A Minibinder Against the Curli Assembly Protein CsgC

The target is the curli assembly protein CsgC from Pontibacter ummariensis, possibly one domain of it.
Target sequence: MILSGQTSGVPLNAGLYEAHIKAELDGRTLRIKNVFENNSSKPVDFRYKFKLERTGKSGSAISSQSGTLRAAPGEEVNLSATRVSIHVGDTCTLVLHVYDGSTPIAHDTVTVPAN
Starting binder, the first parent sequence: MEVRIEQLDPTRLRITGEGPTGLDIERPVRHPIDIILPVTPDSTVTITVRVDPDTGNFIVRAVVTDDDDDDPDDPFVIETTLPPNPEQPDFFLN

Structure prediction before any mutation:
């Protein structure tokens, strides 16, 4: 757990920067859309890193994407999207980190299935 | 619009590349993609790299099929979509 004490998905004290992994299971396909929200009054130049790791009896798959972008004040920016096959018994771990320079400013983690 | 494919070992195939380069000519921005797929010696892997002409999205799709007794209607698919860079890309790579 790298980002203990930071809020992702639970807005405390402003929620100036938010990272969201939007994951939806559609049959046997996991659909993932990554989003960054700049809820501050200033533009921010940011870098993101996303990692998907699917594990199961048929082996594991890993997908990573990264990039650098700018978000205007109040802007919601679409980052990467991924679709991946998922079967019964598979586990997907999704991790999204957002940085301003070397400073982490937002993150999100999603595990599928959740329980 | 090209990716690199490397067999890491008999069970893992790696696809690497860079997403859209709609970049300021003075400061190119790289959007690396790194996908590691499980394979077997009986696997057939089909990789498609394209730009959607309607959206400008950069799309890398990998389909793994196994010639064994699996259902050919349920292949393993992973697809990564990157939106085009905005009209005013900023370059803040360190």
């Amino acid at each position: 757990m790298i980002l203990s004490g930071q809020t992702s998905g639970v807005p405390l004290n402003a929620g100036l920067y938010e990272a969201h992994i939007k994951a939806e299971l559609d049959g046997r396909t996991l659909r993932i859309k990554n989003v960054f929200e700049n809820n501050s009054s200033k533009p921010v130049d940011f870098r993101y890193k996303f990692k998907l790791e699917r594990t199961g009896k048929s082996g594991s798959a890993i997908s990573s994407q990264s990039g650098t972008l700018r978000a205007a004040p109040g802007e919601e920016v679409n980052l990467s999207a991924t679709r991946v096959s998922i079967h019964v018994g598979d586990t997907c771990t999704l991790v999204l980190h957002v940085y301003d320079g070397s400073t982490p400013i937002a993150h999100d983690t999603v595990t599928v299935p959740a329980n | 619009m090209e990716v690199r494919i490397e067999q890491l070992d008999p069970t893992r195939l790696r696809i690497t590349g860079e997403g859209p380069t709609g970049l300021d000519i003075e400061r190119p921005v790289r959007h690396p993609i790194d996908i590691i797929l499980p394979v077997t010696p009986d696997s057939t892997v089909t990789i498609t790299v394209r730009v959607d002409p309607d959206t400008g999205n950069f799309i890398v799709r990998a389909v793994v099929t196994d010639d064994d007794d699996d259902d050919p209607d349920d292949p393993f698919v992973i697809e990564t979509t990157l939106p085009p860079n905005p009209e005013q890309p900023d370059f803040f790579l360190n």
Every structure and every ranking below is computed; nobody has measured whether any of these designs binds.

1. Problem: The first design carries the mutation P38A. In the parent sequence, P38 sits in the binder's strand 3 and packs against the target's G59, S60 and A61. What does trimming it to alanine do?
Solution: The design underperforms the parent sequence in silico, so P38 stays. A38 gains a backbone-to-backbone hydrogen bond with the target's S60 but keeps side-chain packing on S60 alone. Binder residue I33 also picks up a contact with Q65. The likely reason for the loss is size: alanine offers less nonpolar surface than proline.

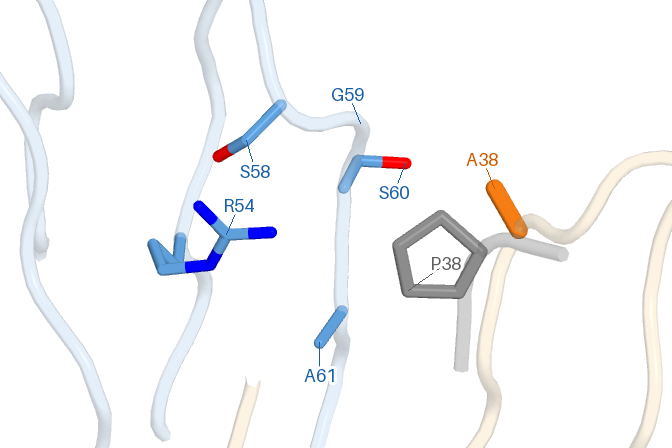
Close-up of P38A, with the old side chain in gray, the new one in orange and the target's R54, S58, G59, S60 and A61 in blue. Only one of the repeated predictions is pictured each time, with dashes for its possible hydrogen bonds; the text counts only contacts that most of the models share.

2. Problem: The next design combines I36N + F76T + F92Y. I36, in strand 3, shares a backbone-to-backbone hydrogen bond with the target's I62. F76, in strand 6, packs against R54, A61, V84 and S85. F92, in a helix, has no steady target contact. How does the trio fare?
Solution: A predicted loss; the parent sequence is kept. N36 retains the backbone bond, and Y92 still touches nothing steadily. T76 makes a hydrogen bond to R54 but gives up the packing of F76. Nearby, D74 now packs on H87 and T80 bonds to Q65, while I78 loses T82. Swapping an aromatic ring for a small polar group may be costly here, though three mutations arrive together and the blame cannot be assigned.

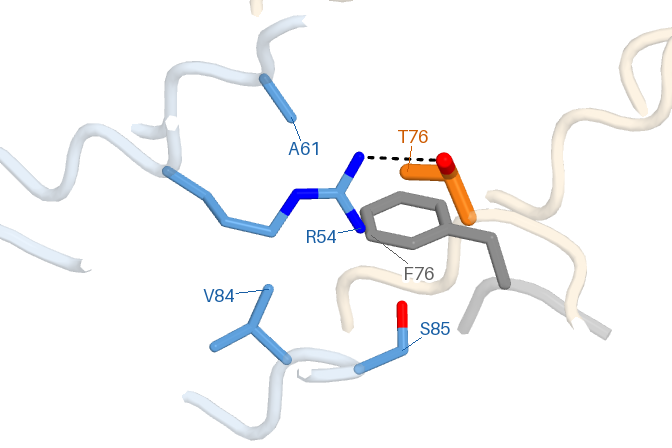
Close-up of F76T, with the target's R54, A61, V84 and S85 drawn.

3. Problem: I36T now stands alone. I36 pairs with the target's I62 through the backbone. Does a smaller, more polar side chain matter?
Solution: Hardly: the design ranks about level with the parent sequence, which remains in place. T36 keeps the backbone bond and also packs on I62, while H31 loses its contact with G67. The bond that matters here probably belongs to the backbone, which threonine leaves intact.

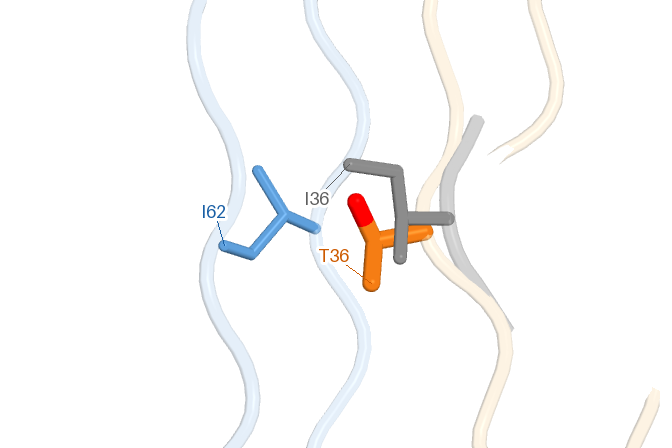
Close-up of I36T, with the target's I62 drawn.

4. Problem: This design joins I33P + E79P + T81S. I33, in strand 3, only grazes the target's S64 and Q65. In strand 6, E79 has a backbone-to-backbone hydrogen bond and a salt bridge with R83, and T81 has a backbone-to-backbone hydrogen bond with A81. What follows?
Solution: A large predicted loss, and none of the three is carried forward. The model no longer places the binder reliably, so the new residues' contacts cannot be read. Proline has no backbone N–H to offer and lacks glutamate's charge, which probably harms strand pairing, but the design does not separate its mutations.

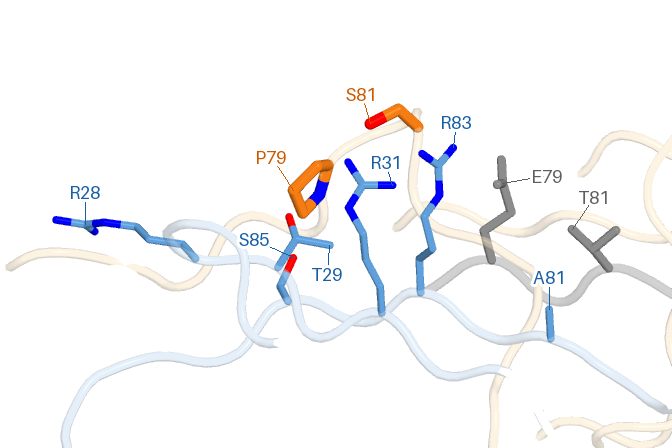
Close-up of E79P and T81S, the variant laid onto the earlier design's pose, with the target's R28, T29, R31, A81, R83 and S85 drawn.

5. Problem: D74W changes a loop residue. D74 packs on the target's R28, forms a salt bridge with it, and hydrogen-bonds to H87. Can tryptophan stand in for the acid?
Solution: The design comes out roughly even with the parent sequence, and D74 stays. W74 merely brushes R28, so the salt bridge is gone, and P75 loses its backbone hydrogen bond to S85. The neighboring D73, however, now packs on H87 and bonds to it through its own backbone. That substitution by a second acid may offset the loss.

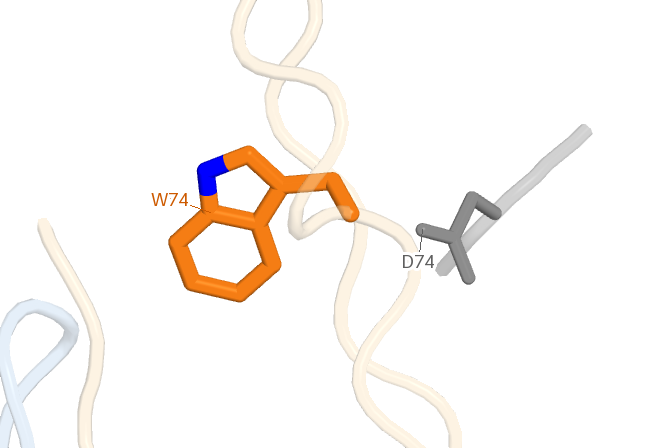
Close-up of D74W, the old binder laid onto the new pose, with no target residue close enough to be drawn.

6. Problem: F76K is tested by itself. F76 packs against the target's R54, A61, V84 and S85. What happens when the ring gives way to a charged chain?
Solution: It is expected to reduce affinity greatly, so F76 remains. The predicted interface is no longer dependable, and K76 has no contacts worth reading. Lysine lacks the aromatic ring and would bring a positive charge toward R54, which is also positive; either could explain the drop.

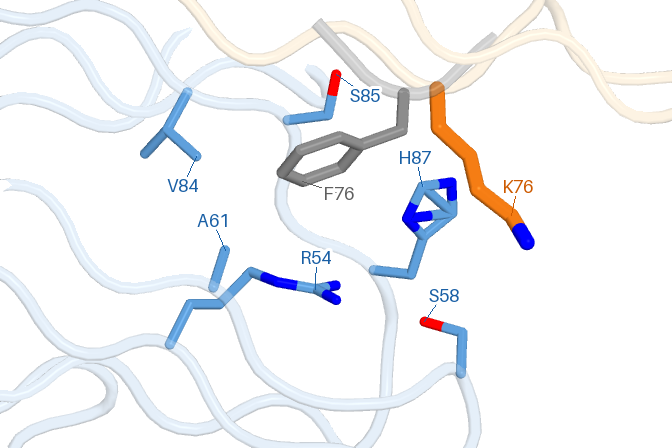
Close-up of F76K, the variant laid onto the earlier design's pose, with the target's R54, S58, A61, V84, S85 and H87 drawn.

7. Problem: T81A alters strand 6, where T81 meets the target's A81 through a backbone-to-backbone hydrogen bond. Is the threonine side chain needed?
Solution: Apparently not. The design is nearly tied with the parent sequence, which is retained. A81 of the binder keeps the same backbone bond with A81 of the target, so the lost hydroxyl and methyl groups probably do little at this position.

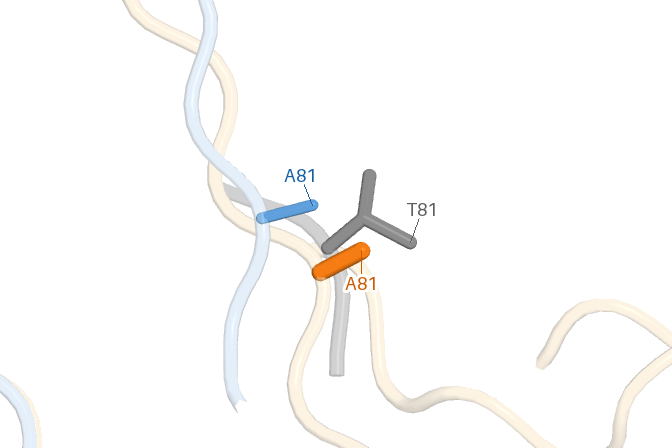
Close-up of T81A, with the target's A81 drawn.

8. Problem: H31K changes the start of strand 3, where H31 packs on the target's G67. Does lysine do better or worse?
Solution: This design outperforms the parent sequence in silico, and K31 is carried forward. The new side chain packs on L69 instead of G67. Lysine is long and largely nonpolar along its length, which probably suits a leucine neighbor.

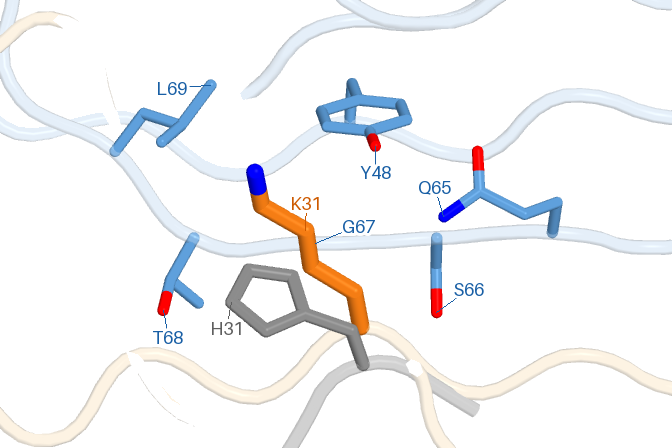
Close-up of H31K, with the target's Y48, Q65, S66, G67, T68 and L69 drawn.

9. Problem: On the parent sequence with K31, the design adds I36F + E79R. I36 holds its backbone bond with the target's I62, and E79 holds one with R83. What do a bulky ring and a reversed charge do?
Solution: They bring a large predicted loss, and both are dropped. The complex is no longer modeled with confidence, so neither F36 nor R79 has contacts to interpret. R79 would put like charge beside R83, a plausible cause, but F36 could be responsible too.

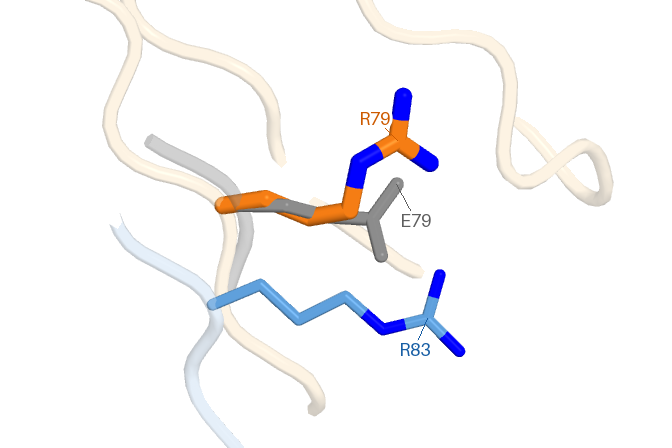
Close-up of E79R, with the target's R83 drawn.

10. Problem: I5V lies in strand 1, and I5 has no steady contact with the target. Does the change register?
Solution: Barely, if at all: the design is on a par with the parent sequence, and I5 stays. V5 has no steady target contact either. Valine is only slightly smaller and equally nonpolar, so a flat result is unsurprising.

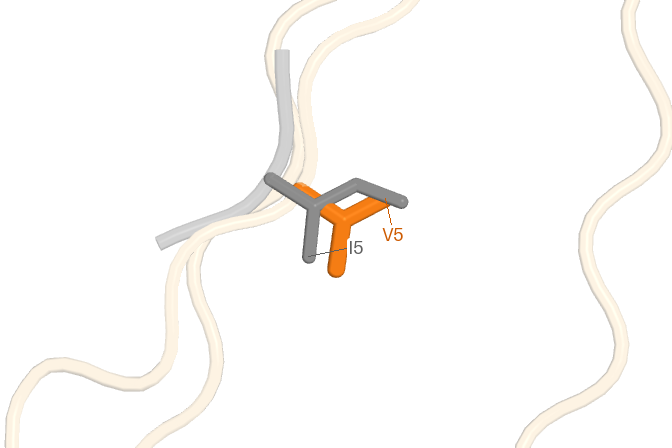
Close-up of I5V, with no target residue close enough to be drawn.

11. Problem: The design pairs I25P + V77I. I25 is in a loop away from the target. V77, in strand 6, hydrogen-bonds with the target's S85 through its backbone. How does the pair rank?
Solution: It delivers a predicted gain, and P25 and I77 both join the parent sequence. P25 still touches nothing steadily, and I77 keeps the same backbone bonding with S85. The contacts therefore do not explain the improvement, nor can it be credited to either mutation.

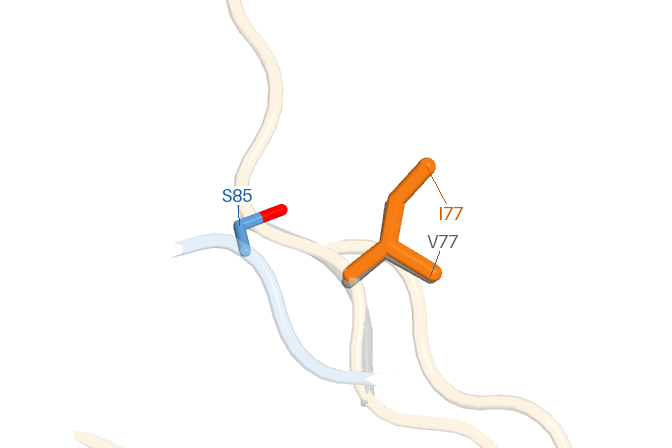
Close-up of V77I, with the target's S85 drawn.

12. Problem: Next comes D34E + I36G + F76L. D34 and I36, in strand 3, form backbone-to-backbone hydrogen bonds with the target's S64 and I62. F76 packs on R54, A61, V84 and S85. Does the nonpolar leucine preserve enough?
Solution: The design falls far below the parent sequence in silico, and all three mutations are discarded. E34 and G36 keep their backbone bonds, but L76 touches its four former partners only loosely. Leucine is nonpolar yet has no aromatic ring, a likely weakness, although the other two changes may contribute.

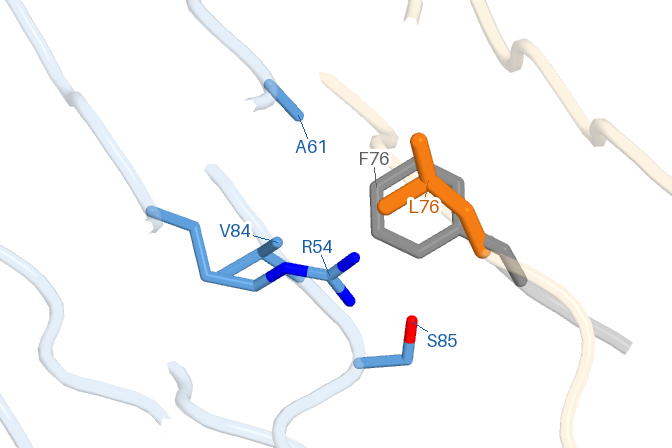
Close-up of F76L, with the target's R54, A61, V84 and S85 drawn.

13. Problem: R27E reverses a charge in a binder loop. R27 lies near the target's R70, which carries the same charge. Does removing this clash help?
Solution: The prediction shows essentially no change, so R27 stays. E27 has no steady target contact. The repulsion was probably too weak to matter much, and the new acid finds no partner to reward it.

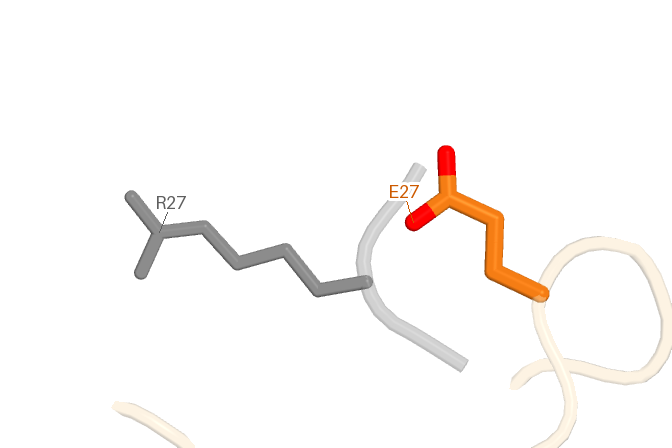
Close-up of R27E, the old binder laid onto the new pose, with no target residue close enough to be drawn.

14. Problem: This design brings R30L + L37I + N85D. In strand 3, R30 grazes the target's S66, G67 and T68, and L37 grazes S60. N85, in a loop, has no steady contact. What is the combined effect?
Solution: The trio is expected to enhance affinity, and L30, I37 and D85 enter the parent sequence. L30 has no steady contact, I37 still only grazes S60, and D85 packs on L69. D85 makes the one new contact among them, but this design alone cannot show which mutation helps.

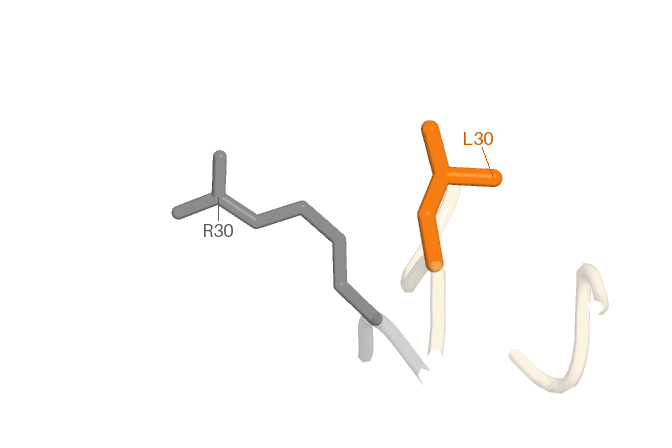
Close-up of R30L, with no target residue close enough to be drawn.

15. Problem: P32F + F76W + I77L go in together. P32 and I77 bond through their backbones to the target's S66 and S85, respectively, and F76 packs on R54, A61, V84 and S85. Will a larger aromatic serve at 76?
Solution: A large predicted loss says no for this combination, and the parent sequence is unchanged. F32 and L77 keep their backbone bonds, and L77 also packs on R83. W76 holds R54, A61 and S85 but trades V84 for H87, while L82 loses Q65. Tryptophan may be too large for the site, though the other mutations cloud the verdict.

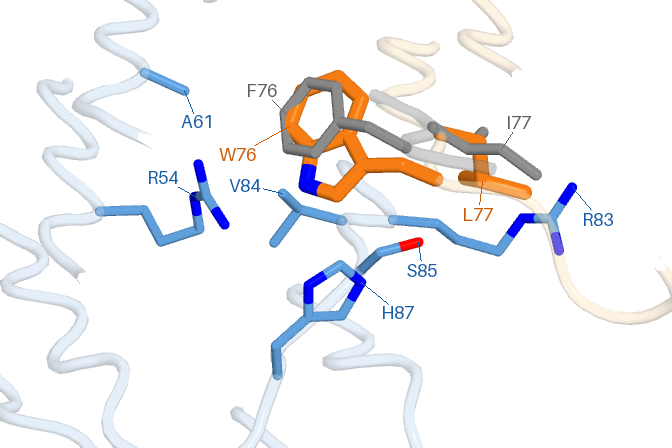
Close-up of F76W and I77L, with the target's R54, A61, R83, V84, S85 and H87 drawn.

16. Problem: The design contains K31Y + P32D + F92Q. K31 now packs on the target's Y48, G67 and L69, P32 bonds to S66 through the backbone, and F92 touches nothing steadily. What does the exchange yield?
Solution: It underperforms the parent sequence, and none of it is kept. Y31 holds Y48 and G67 but loses L69. D32 keeps the backbone bond, and Q92 remains without contacts. Contacts from L82 to Q65, P83 to N78 and P86 to V77 also vanish. Losing lysine's long chain may matter, but the mutations are not separated here.

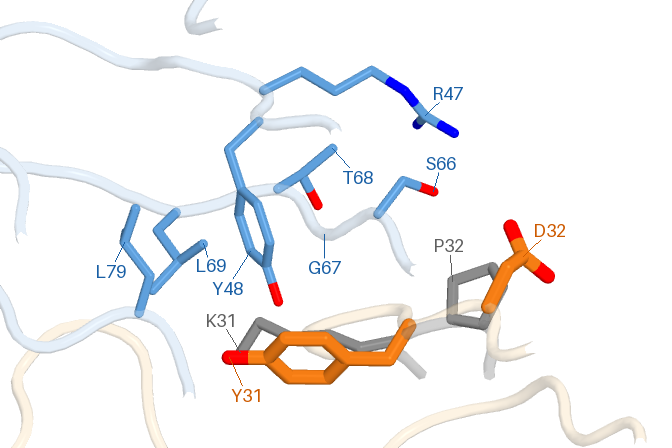
Close-up of K31Y and P32D, with the target's R47, Y48, S66, G67, T68, L69 and L79 drawn.

17. Problem: D85Q tests the loop position alone. D85 packs on the target's L69. Can an uncharged, longer side chain replace it?
Solution: This is a predicted loss, and D85 stays. Q85 only skims S66 and G67, and the contacts of P83 with N78 and P86 with V77 disappear. Aspartate's smaller size or its negative charge probably suits this spot better.

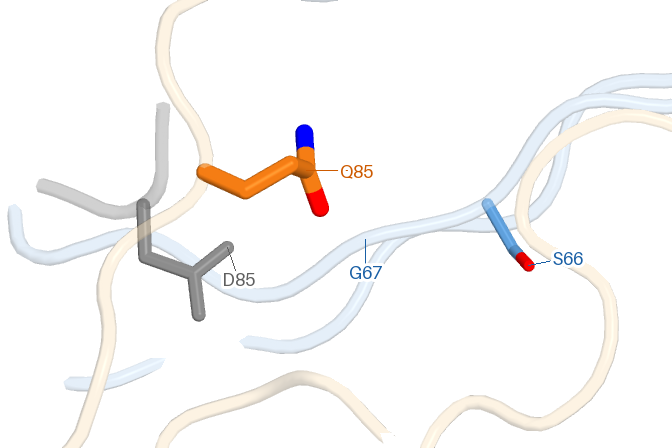
Close-up of D85Q, the old binder laid onto the new pose, with the target's S66 and G67 drawn.

18. Problem: I78L + D85I appear together. I78, in strand 6, packs on the target's V84, and D85 packs on L69. Do two nonpolar side chains improve the fit?
Solution: The design is expected to reduce affinity, and both are rejected. L78 packs on S63 as well as V84, but I85 has no steady contact. L23 gains a backbone hydrogen bond to T68 and packing on L69, and V29 reaches S66; P83 and P86 again lose N78 and V77. The loss of D85's charge is a plausible cause, not an isolated one.

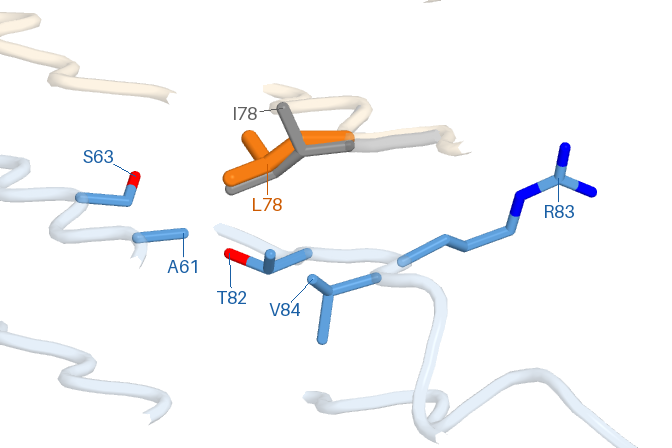
Close-up of I78L, with the target's A61, S63, T82, R83 and V84 drawn.

19. Problem: K31Y returns alone. K31 packs on the target's Y48, G67 and L69. How does tyrosine do without companions?
Solution: Poorly: the predicted loss is large, and K31 stays. Y31 keeps only G67. P86 moves from V77 to L69, and P83 loses N78. Tyrosine lacks lysine's charge and long, slender chain, which probably accounts for part of this. Why the loss is larger than in the earlier combination is not clear from the contacts.

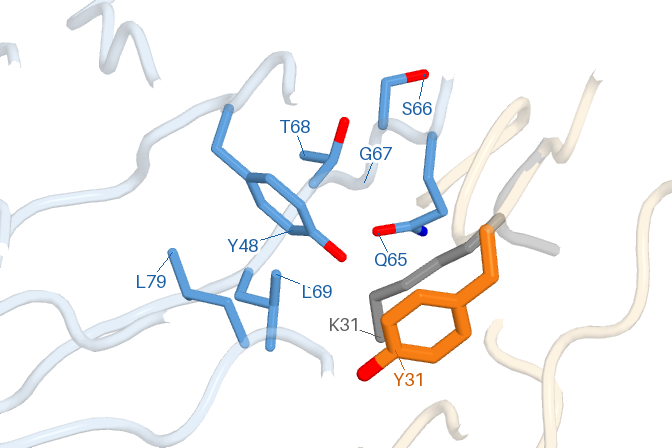
Close-up of K31Y, with the target's Y48, Q65, S66, G67, T68, L69 and L79 drawn.

The best design is therefore the parent sequence that emerges from problem 14, with P25, L30, K31, I37, I77 and D85. It ranks far above the starting binder in silico, and its interface is predicted with confidence.
Best design: MEVRIEQLDPTRLRITGEGPTGLDPERPVLKPIDIIIPVTPDSTVTITVRVDPDTGNFIVRAVVTDDDDDDPDDPFIIETTLPPDPEQPDFFLN

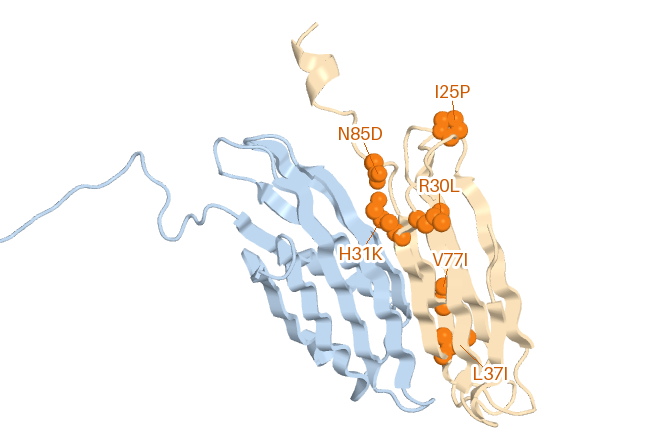
The whole final complex, with the target in pale blue, the binder in pale orange and the side chains that differ from the start as orange spheres.

What the predictions favor for this target is a binder with two well-paired strands. Strand 3 meets the target's S60 to S66 region, and strand 6 meets A81 to S85, largely through backbone hydrogen bonds. Where the backbone does the work, side chains can be forgiving: T36 and the binder's A81 each rank about level when tested alone. Proline within these strands is best avoided at 33 and 79, though that warning rests on a combined design.

Position 76 calls for phenylalanine, beside R54, A61, V84 and S85. Lysine fails badly there by itself, and threonine, leucine and tryptophan all appear in losing combinations. Position 31 favors lysine over histidine and, clearly, over tyrosine. Position 38 favors proline over alanine. Position 85 favors aspartate over glutamine, with isoleucine doubtful.

Acids suit the arginines on the target: E79 faces R83, and D71 and D74 face R28. An arginine at 79 looks unwise, though it was tried only alongside F36, and D74 is replaceable at little predicted cost. The gains that include P25, I77, L30 and I37 remain unassigned, so those residues are better treated as useful company than as proven rules.